The site on this target, an ANTAR domain-containing protein from Acidobacteriota, posed a mixed chemical problem. Its helices offered leucine, valine and alanine side chains, which favor burial, beside arginines and glutamates, which need water or a polar partner. A binder had to cover the first group while accommodating closely spaced charges of both signs. All structures and binding effects here are predictions, and none was measured.

Target sequence: MEEALKPRPTQEEIDEESRRMRQLRISVELALGVIAQGQLNYEQAVELLQATRRCALELFPGKERAFDLIIQPRFRRLMNEIYRVQ

Starting binder: VTAAEALELGHRMYQRAERVVRATPDPEERERKRRRFDRLLDQKYDAVRAGDYALALRVEAESRR

Structure prediction before any mutation:
Amino acid sequence: MEEALKPRPTQEEIDEESRRMRQLRISVELALGVIAQGQLNYEQAVELLQATRRCALELFPGKERAFDLIIQPRFRRLMNEIYRVQ
Amino acid sequence: VTAAEALELGHRMYQRAERVVRATPDPEERERKRRRFDRLLDQKYDAVRAGDYALALRVEAESRR
């Protein structure tokens, strides 16, 4: 039998991680949506990205590389389109 | 309040709600608080999915103790 799969998270730990992931998704999609509406200038959009990053890393400490590789490019692509950043 | 400030406020409210739920000793009361927390997350998610970012920011900023 595969008892070597321990330690397993408790149901409470699974639920907590799920809530953290949901909060992260909400924050990212909200920030992207606000930038997409075109009401922010470039500096405000950068500030929002930075706030999103700070919040994400508090939810998932030590995941800086993952954020920069997976999430930040979504912001960069959108901001390049809106602000024409070279 | 800027968009970044509203997002920060919502994040701090999330952190506080998690602490309050974890610190509540009575299981029945803790479950009620957890359900309220989950409903607030659902409201934010629904607003974001609908593209109503002004509503989502208000829920983020107004989700309060």
């Amino acid at each position: 039998m595969e008892e070597a799969l321990k330690p397993r998270p408790t149901q409470e730990e699974i639920d907590e991680e799920s809530r953290r992931m949901r909060q992260l998704r909400i924050s990212v999609e909200l920030a992207l949506g606000v930038i997409a509406q075109g009401q922010l200038n470039y500096e405000q959009a950068v500030e929002l990205l930075q706030a999103t990053r700070r919040c994400a890393l508090e939810l998932f400490p030590g995941k800086e590389r993952a954020f920069d590789l997976i999430i930040q490019p979504r912001f960069r692509r959108l901001m390049n389109e809106i602000y024409r950043v070279q | 309040v800027t968009a970044a400030e509203a997002l920060e406020l919502g994040h701090r409210m999330y952190q506080r709600a998690e602490r309050v739920v974890r610190a509540t000793p009575d299981p029945e009361e803790r479950e009620r608080k957890r359900r309220r927390f989950d409903r607030l997350l659902d409201q934010k998610y629904d607003a974001v999915r609908a593209g109503d970012y002004a509503l989502a920011l208000r829920v983020e900023a107004e989700s309060r103790r």

The binder had three helices. Helix 1 ran from the target's Leu48 toward its Glu16, helix 2 crossed target Arg19 and Ile26, and helix 3 reached target Leu30 and Val34. Each candidate was made from the incumbent, the best design so far, and compared with it.

## Candidate 1: Q15R

The model indicated that Q15R strengthened the interface. On binder helix 1, Gln15 had hydrogen-bonded to target Glu58, and arginine turned that into a salt bridge. The charge pairing plausibly outweighed its new proximity to target Arg20, which also gained binder Glu18 as a partner. Q15R was carried forward.

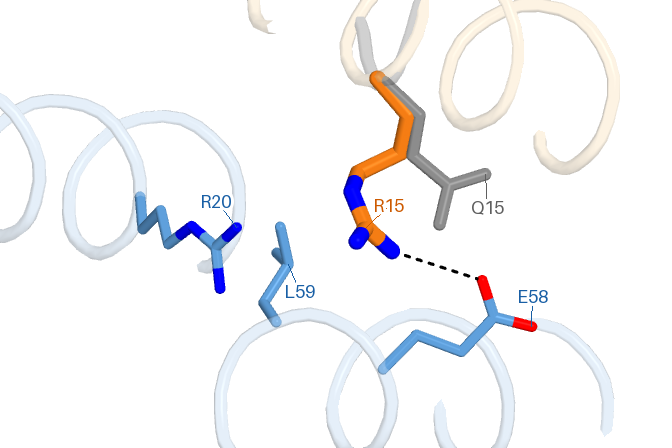
Q15R with target Arg20, Glu58 and Leu59; in the close-ups, old side chains are gray, new ones orange and target residues blue. Only one of the repeated predictions is pictured each time, with dashes for its possible hydrogen bonds; the text counts only contacts that most of the models share.

## Candidate 2: R22L

The R22L variant was predicted to bind worse. Binder Arg22, on helix 1, had formed a salt bridge with target Glu16, whereas leucine only grazed Glu12 and Glu16. Removing a like charge near target Arg20 apparently did not repay the lost bridge.

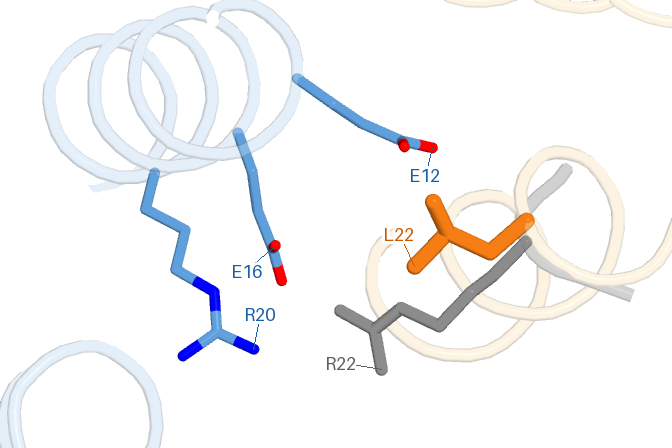
R22L with target Glu12, Glu16 and Arg20.

## Candidate 3: Y14W

Y14W was flagged as probably indistinguishable from the incumbent in predicted binding. Tryptophan kept the helix 1 tyrosine's contacts with target Arg20, Gln23 and Leu59 and added Arg19. The larger ring fitted without evident benefit, and Tyr14 stayed.

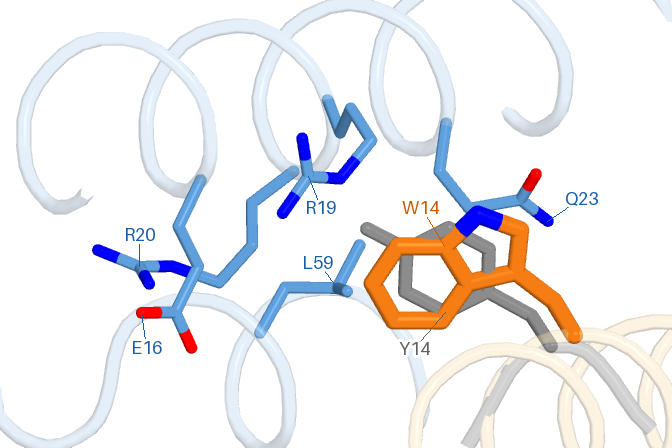
Y14W with target Arg19, Arg20, Gln23 and Leu59.

## Candidate 4: Y14T

Predicted binding under Y14T was preserved. Threonine lost target Arg20 and Leu59 and retained only Gln23, which binder Leu41 now also touched. Together with the tryptophan result, this suggested that ring contacts here contributed little. The incumbent stood.

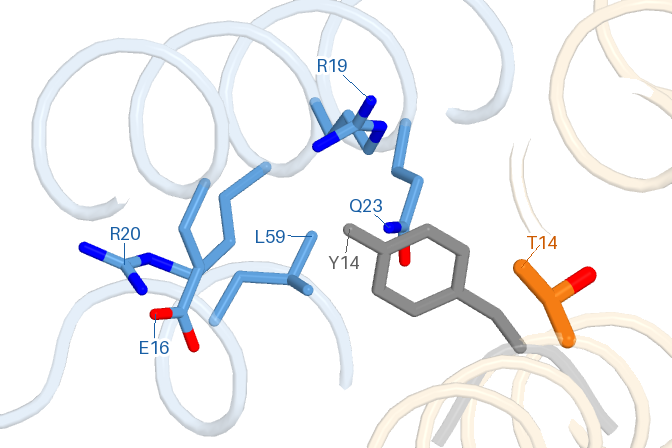
Y14T with target Arg20, Gln23 and Leu59.

## Candidate 5: V59I

According to the model, V59I strengthened the interface. Neither side chain at this helix 3 position made lasting contact with the target, so the cause was unclear. Better packing within the binder was one possibility, and binder Lys44 did gain a hydrogen bond to target Gln23. The candidate became the incumbent.

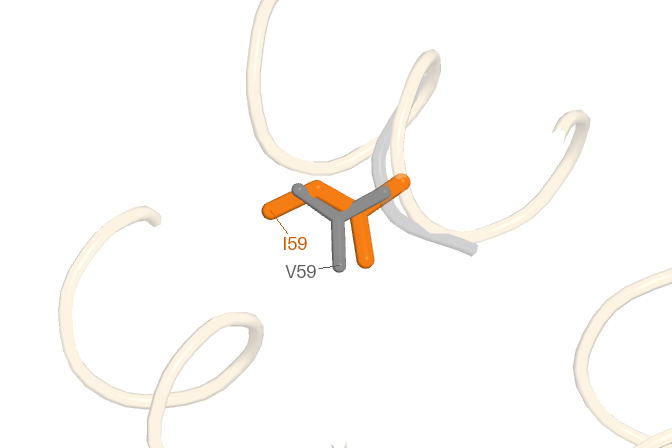
V59I, with no target residue near enough to draw.

## Candidate 6: R30E, Y53K, L57K

The variant combining R30E, Y53K and L57K was predicted to bind far worse, and the model could not place it reliably. Binder Arg30, on helix 2, had only brushed target Glu12. On helix 3, Tyr53 and Leu57 had both covered target Leu30 and Val34. Two lysines were probably ill suited to that nonpolar patch, though the mutations' effects could not be separated.

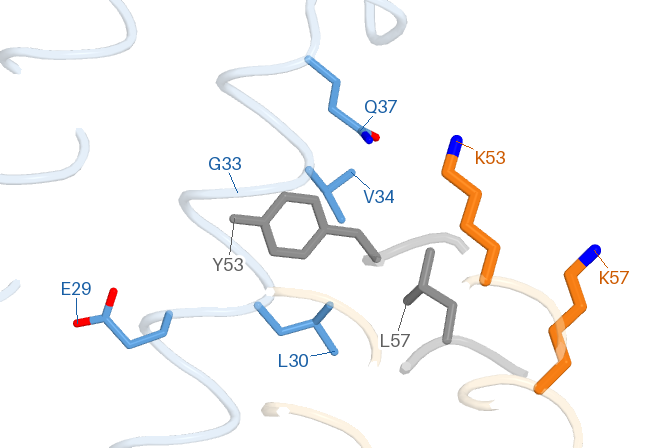
Y53K and L57K, with the variant overlaid on the earlier pose, near target Leu30, Gly33, Val34 and Gln37.

## Candidate 7: Y53R

Y53R came out as probably looser than the incumbent in the prediction. The binder's tyrosine had lain across target Leu30, Gly33, Val34 and Gln37, while arginine held no persistent contact. A flat ring seemed to suit this surface better than a flexible, charged chain.

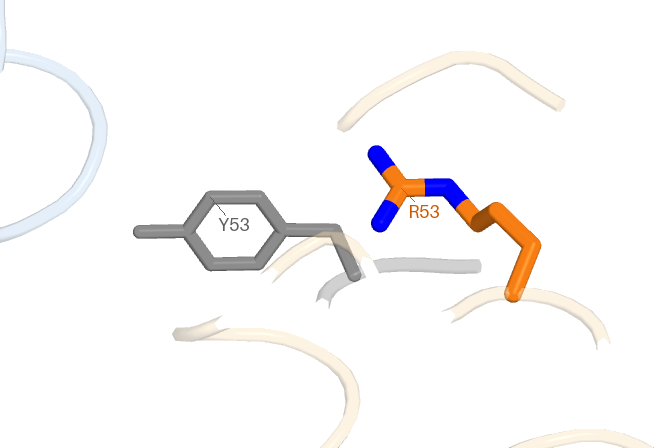
Y53R, with the old binder overlaid on the new pose and no target residue within drawing range.

## Candidate 8: L7E

Under L7E, predicted binding was severely impaired. Leu7, on binder helix 1, had nestled among target Ser27, Leu48, Ala51 and Cys55. Glutamate merely skimmed target Ala51 and Arg54, and binder Ala3 and Ala4 also lost their contacts. The cost of burying a carboxylate probably dislodged this end of the helix.

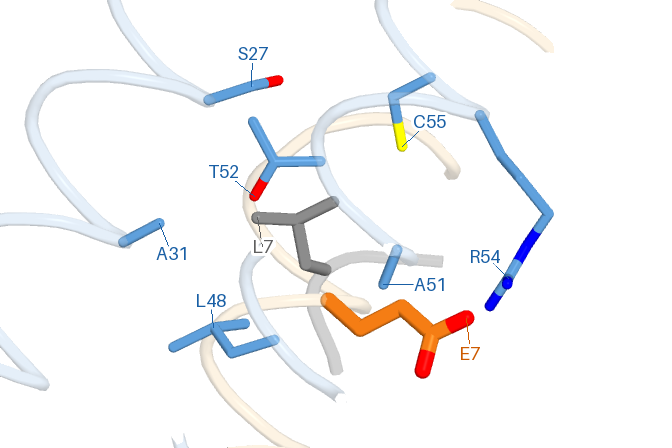
L7E with target Ser27, Leu48, Ala51, Arg54 and Cys55.

## Candidate 9: Y14H, R30Y, E60Q

The model had Y14H, R30Y and E60Q together weakening the interface greatly. Binder His14 hydrogen-bonded to target Gln23 but gave up Arg19, Arg20 and Leu59. Binder Tyr30 found no partner, and Gln60, on helix 3, kept only a trace of the glutamate's contact with target Leu30. Since threonine had been tolerated at position 14, the lost ring contacts alone were an unconvincing explanation, and no mutation could be singled out.

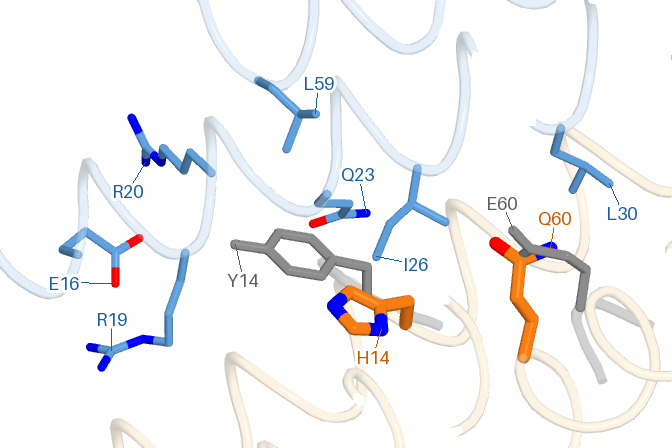
Y14H and E60Q with target Arg19, Arg20, Gln23, Leu30 and Leu59.

## Candidate 10: L57W

The L57W variant was expected to bind worse. Binder Leu57 had rested against target Leu30 and Val34, but tryptophan settled against neither, and contacts on the other helices rearranged. Hydrophobicity alone seemed insufficient, with the indole perhaps too bulky for the space.

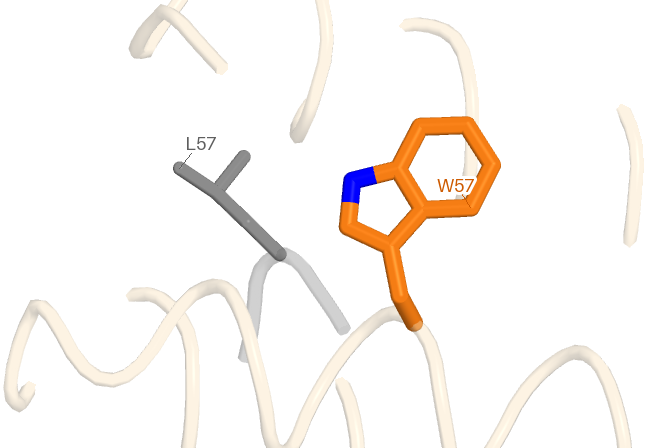
L57W, with the old binder overlaid on the new pose and no target residue near enough to show.

## Candidate 11: A3M, E8K, K44R

A3M, E8K and K44R were jointly flagged as probably far looser in predicted binding. On helix 1, Met3 added target Leu30 and Val34 to the alanine's Leu48 contact, while Lys8 replaced a salt bridge to target Arg54 with a like-charge encounter. On helix 2, Arg44 lost the lysine's contacts with target Gln23 and Ile26. The charge reversal was a plausible culprit, but was never tested alone.

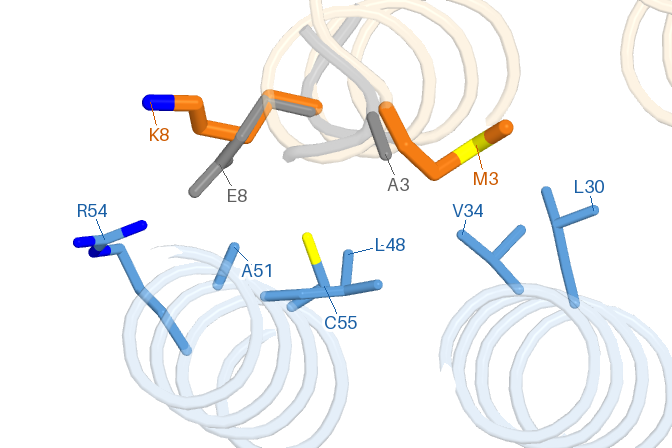
E8K and A3M with target Leu30, Val34, Leu48 and Arg54.

## Candidate 12: R12N

Computed binding under R12N was sharply impaired. Binder Arg12, on helix 1, had formed a salt bridge with target Glu58; asparagine offered a hydrogen bond instead and touched target Cys55. Binder Leu7 also lost target Ser27. The missing charge might have mattered, as might asparagine's poor helix propensity.

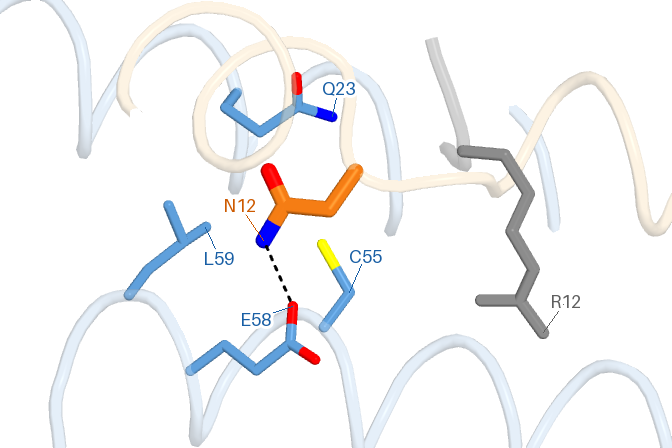
R12N, with the old binder overlaid on the new pose, near target Cys55, Glu58 and Leu59.

## Candidate 13: L41D

The model showed L41D weakening the interface considerably. Leu41, on binder helix 2, had leaned against target Arg19. Aspartate traded this for a salt bridge with target Arg22. An exposed ion pair was presumably poor compensation for nonpolar packing, particularly from a residue that favors helices less.

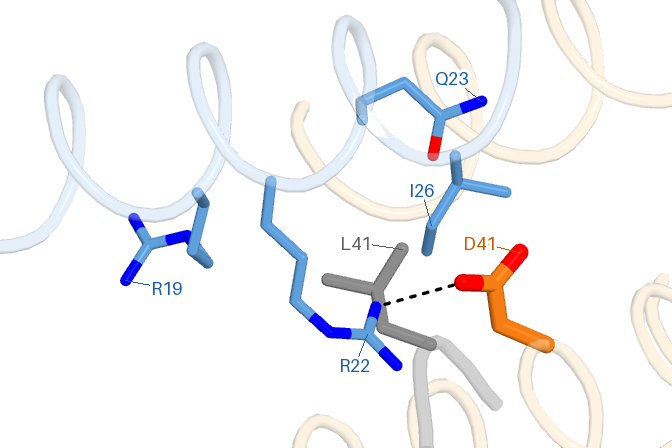
L41D with target Arg19, Arg22, Gln23 and Ile26.

## Candidate 14: A3V

The A3V variant was predicted to bind about as well as the incumbent. Valine kept target Leu48 and reached Val34, while binder Ala56 and Glu60 lost target Leu30. The changes may have cancelled, and alanine was retained.

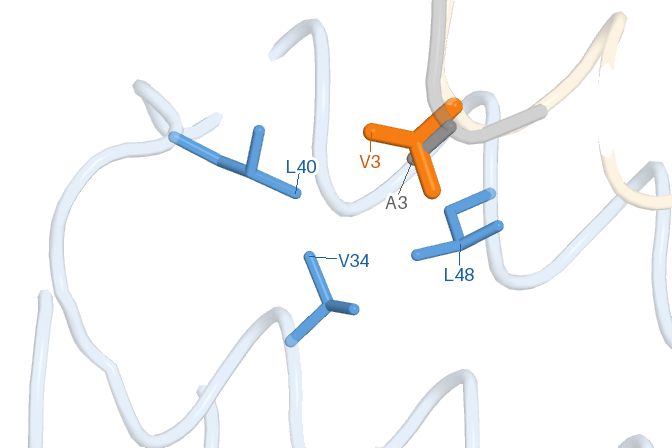
A3V with target Val34, Leu40 and Leu48.

## Candidate 15: Y45F

Y45F was probably indistinguishable from the incumbent in modelled binding. The pose shifted, and this helix 2 ring moved from target Arg25 and Ile26 to Ile26 and Leu30. Its hydroxyl appeared dispensable in this setting, but removal brought no gain, so Tyr45 remained.

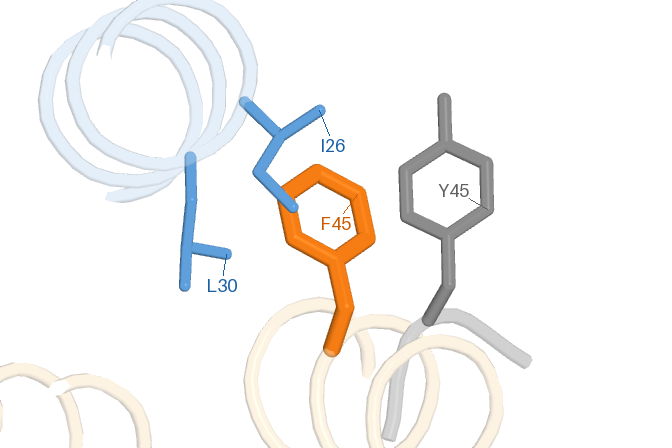
Y45F, with the old binder overlaid on the new pose, near target Ile26 and Leu30.

## Candidate 16: V48I

Predicted binding under V48I was impaired. Val48, on binder helix 2, had touched target Glu29 and Leu30, whereas isoleucine kept only Leu30. The binder repositioned, and its Tyr14 lost target Arg19 and Arg20, suggesting little room for the extra carbon.

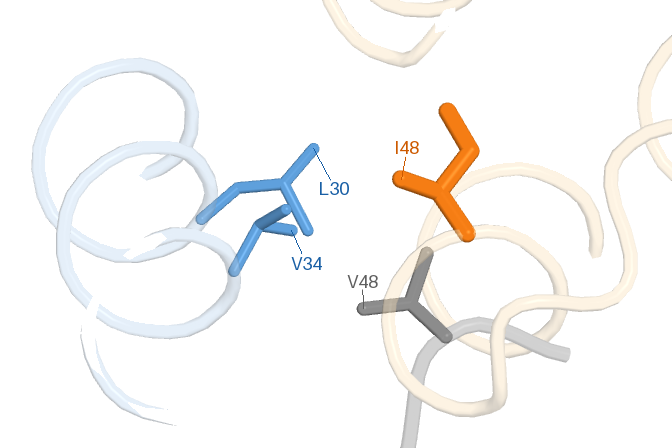
V48I, with the old binder overlaid on the new pose, near target Leu30 and Val34.

## Candidate 17: R34Q

In the model, R34Q weakened the interface. Glutamine at this helix 2 position still touched target Arg19 and removed a like-charge pairing with it, but forfeited the salt bridge to target Glu12. Binder Phe37 and Leu41 also lost Arg19. As with binder Arg22, relieving repulsion seemed worth less than the contacts surrendered.

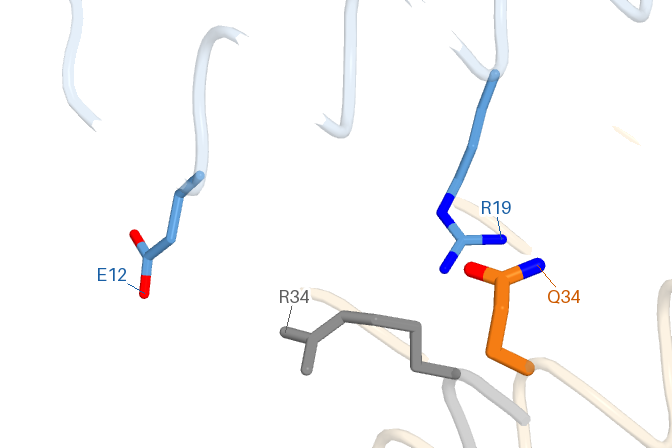
R34Q with target Glu12 and Arg19.

## Candidate 18: D26S, K44F, R49Y

The variant carrying D26S, K44F and R49Y was predicted to bind better. Binder position 26, in a loop, stayed clear of the target, and Phe44 lost the lysine's contacts with target Gln23 and Ile26. On helix 2, where Arg49 had been unengaged, Tyr49 covered target Leu30, Gly33 and Gln37, with a backbone hydrogen bond to Gln37. Binder Tyr45 took over the hydrogen bond to Gln23. The new tyrosine was an appealing explanation, though its effect was not isolated. All three mutations were carried forward.

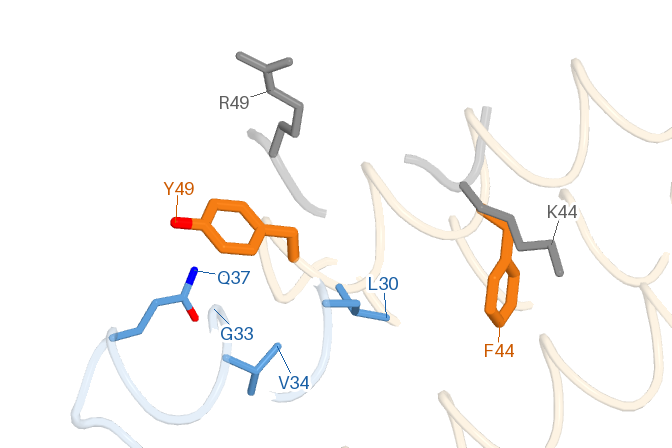
R49Y and K44F, with the old binder overlaid on the new pose, near target Leu30, Gly33, Val34 and Gln37.

## Candidate 19: R12W

R12W was flagged as probably level with the incumbent in predicted binding, and was not adopted. In this background, neither arginine nor tryptophan engaged the target consistently. The charge was therefore not always needed, and the earlier R12N penalty may have reflected the earlier pose or asparagine itself.

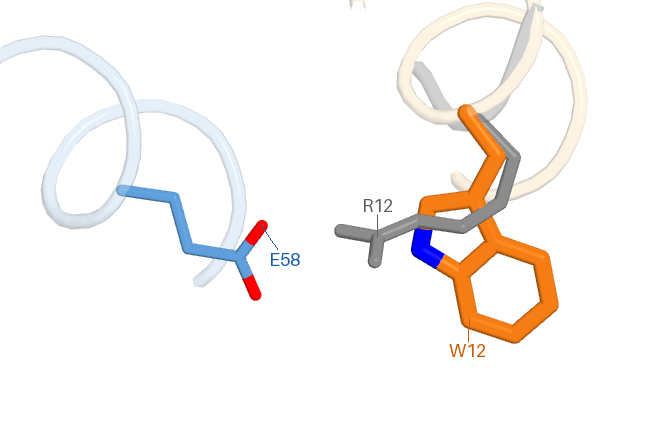
R12W with target Glu58.

## What the predictions favored

The best design was candidate 18, carrying Q15R, D26S, K44F, R49Y and V59I. It was predicted to bind far better than the starting design, with a confidently modelled interface.

Final binder: VTAAEALELGHRMYRRAERVVRATPSPEERERKRRRFDRLLDQFYDAVYAGDYALALRIEAESRR

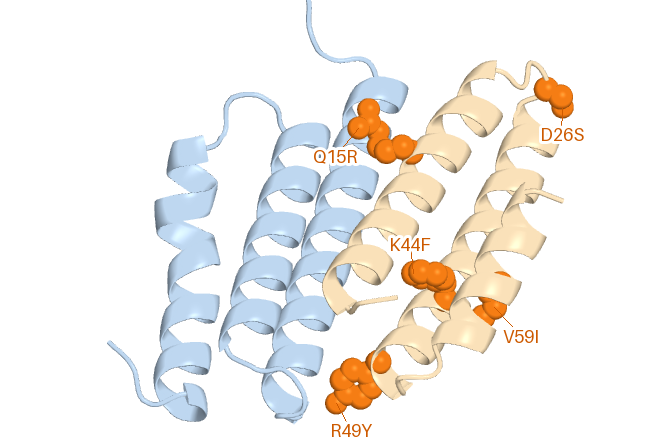
The final complex, with the target pale blue, the binder pale orange and side chains that differ from the start as orange spheres.

The predictions favored nonpolar contact in two regions. Binder position 7 suited leucine against target Leu48 and Ala51. The patch around target Leu30 and Gly33 suited valine at binder position 48 and an aromatic ring, supplied first by Tyr53 and finally by Tyr49. Binder position 45 accepted either tyrosine or phenylalanine against target Ile26.

Around these regions, the model favored complementary charges: binder Arg15 with target Glu58, binder Arg22 with target Glu16, and arginine at binder position 34, which had paired with target Glu12. Binder Glu8 and Asp42 faced target Arg54 and Arg22, and binder His11 hydrogen-bonded to target Glu58, although none was varied alone. Binder positions 3 and 14 allowed some latitude in size.

The substitutions to avoid, by these predictions, were charges in place of binder Leu7, Leu41 or Tyr53, added bulk at positions 48 and 57, and asparagine at position 12. Sacrificing a salt bridge to remove a nearby like charge was also disfavored.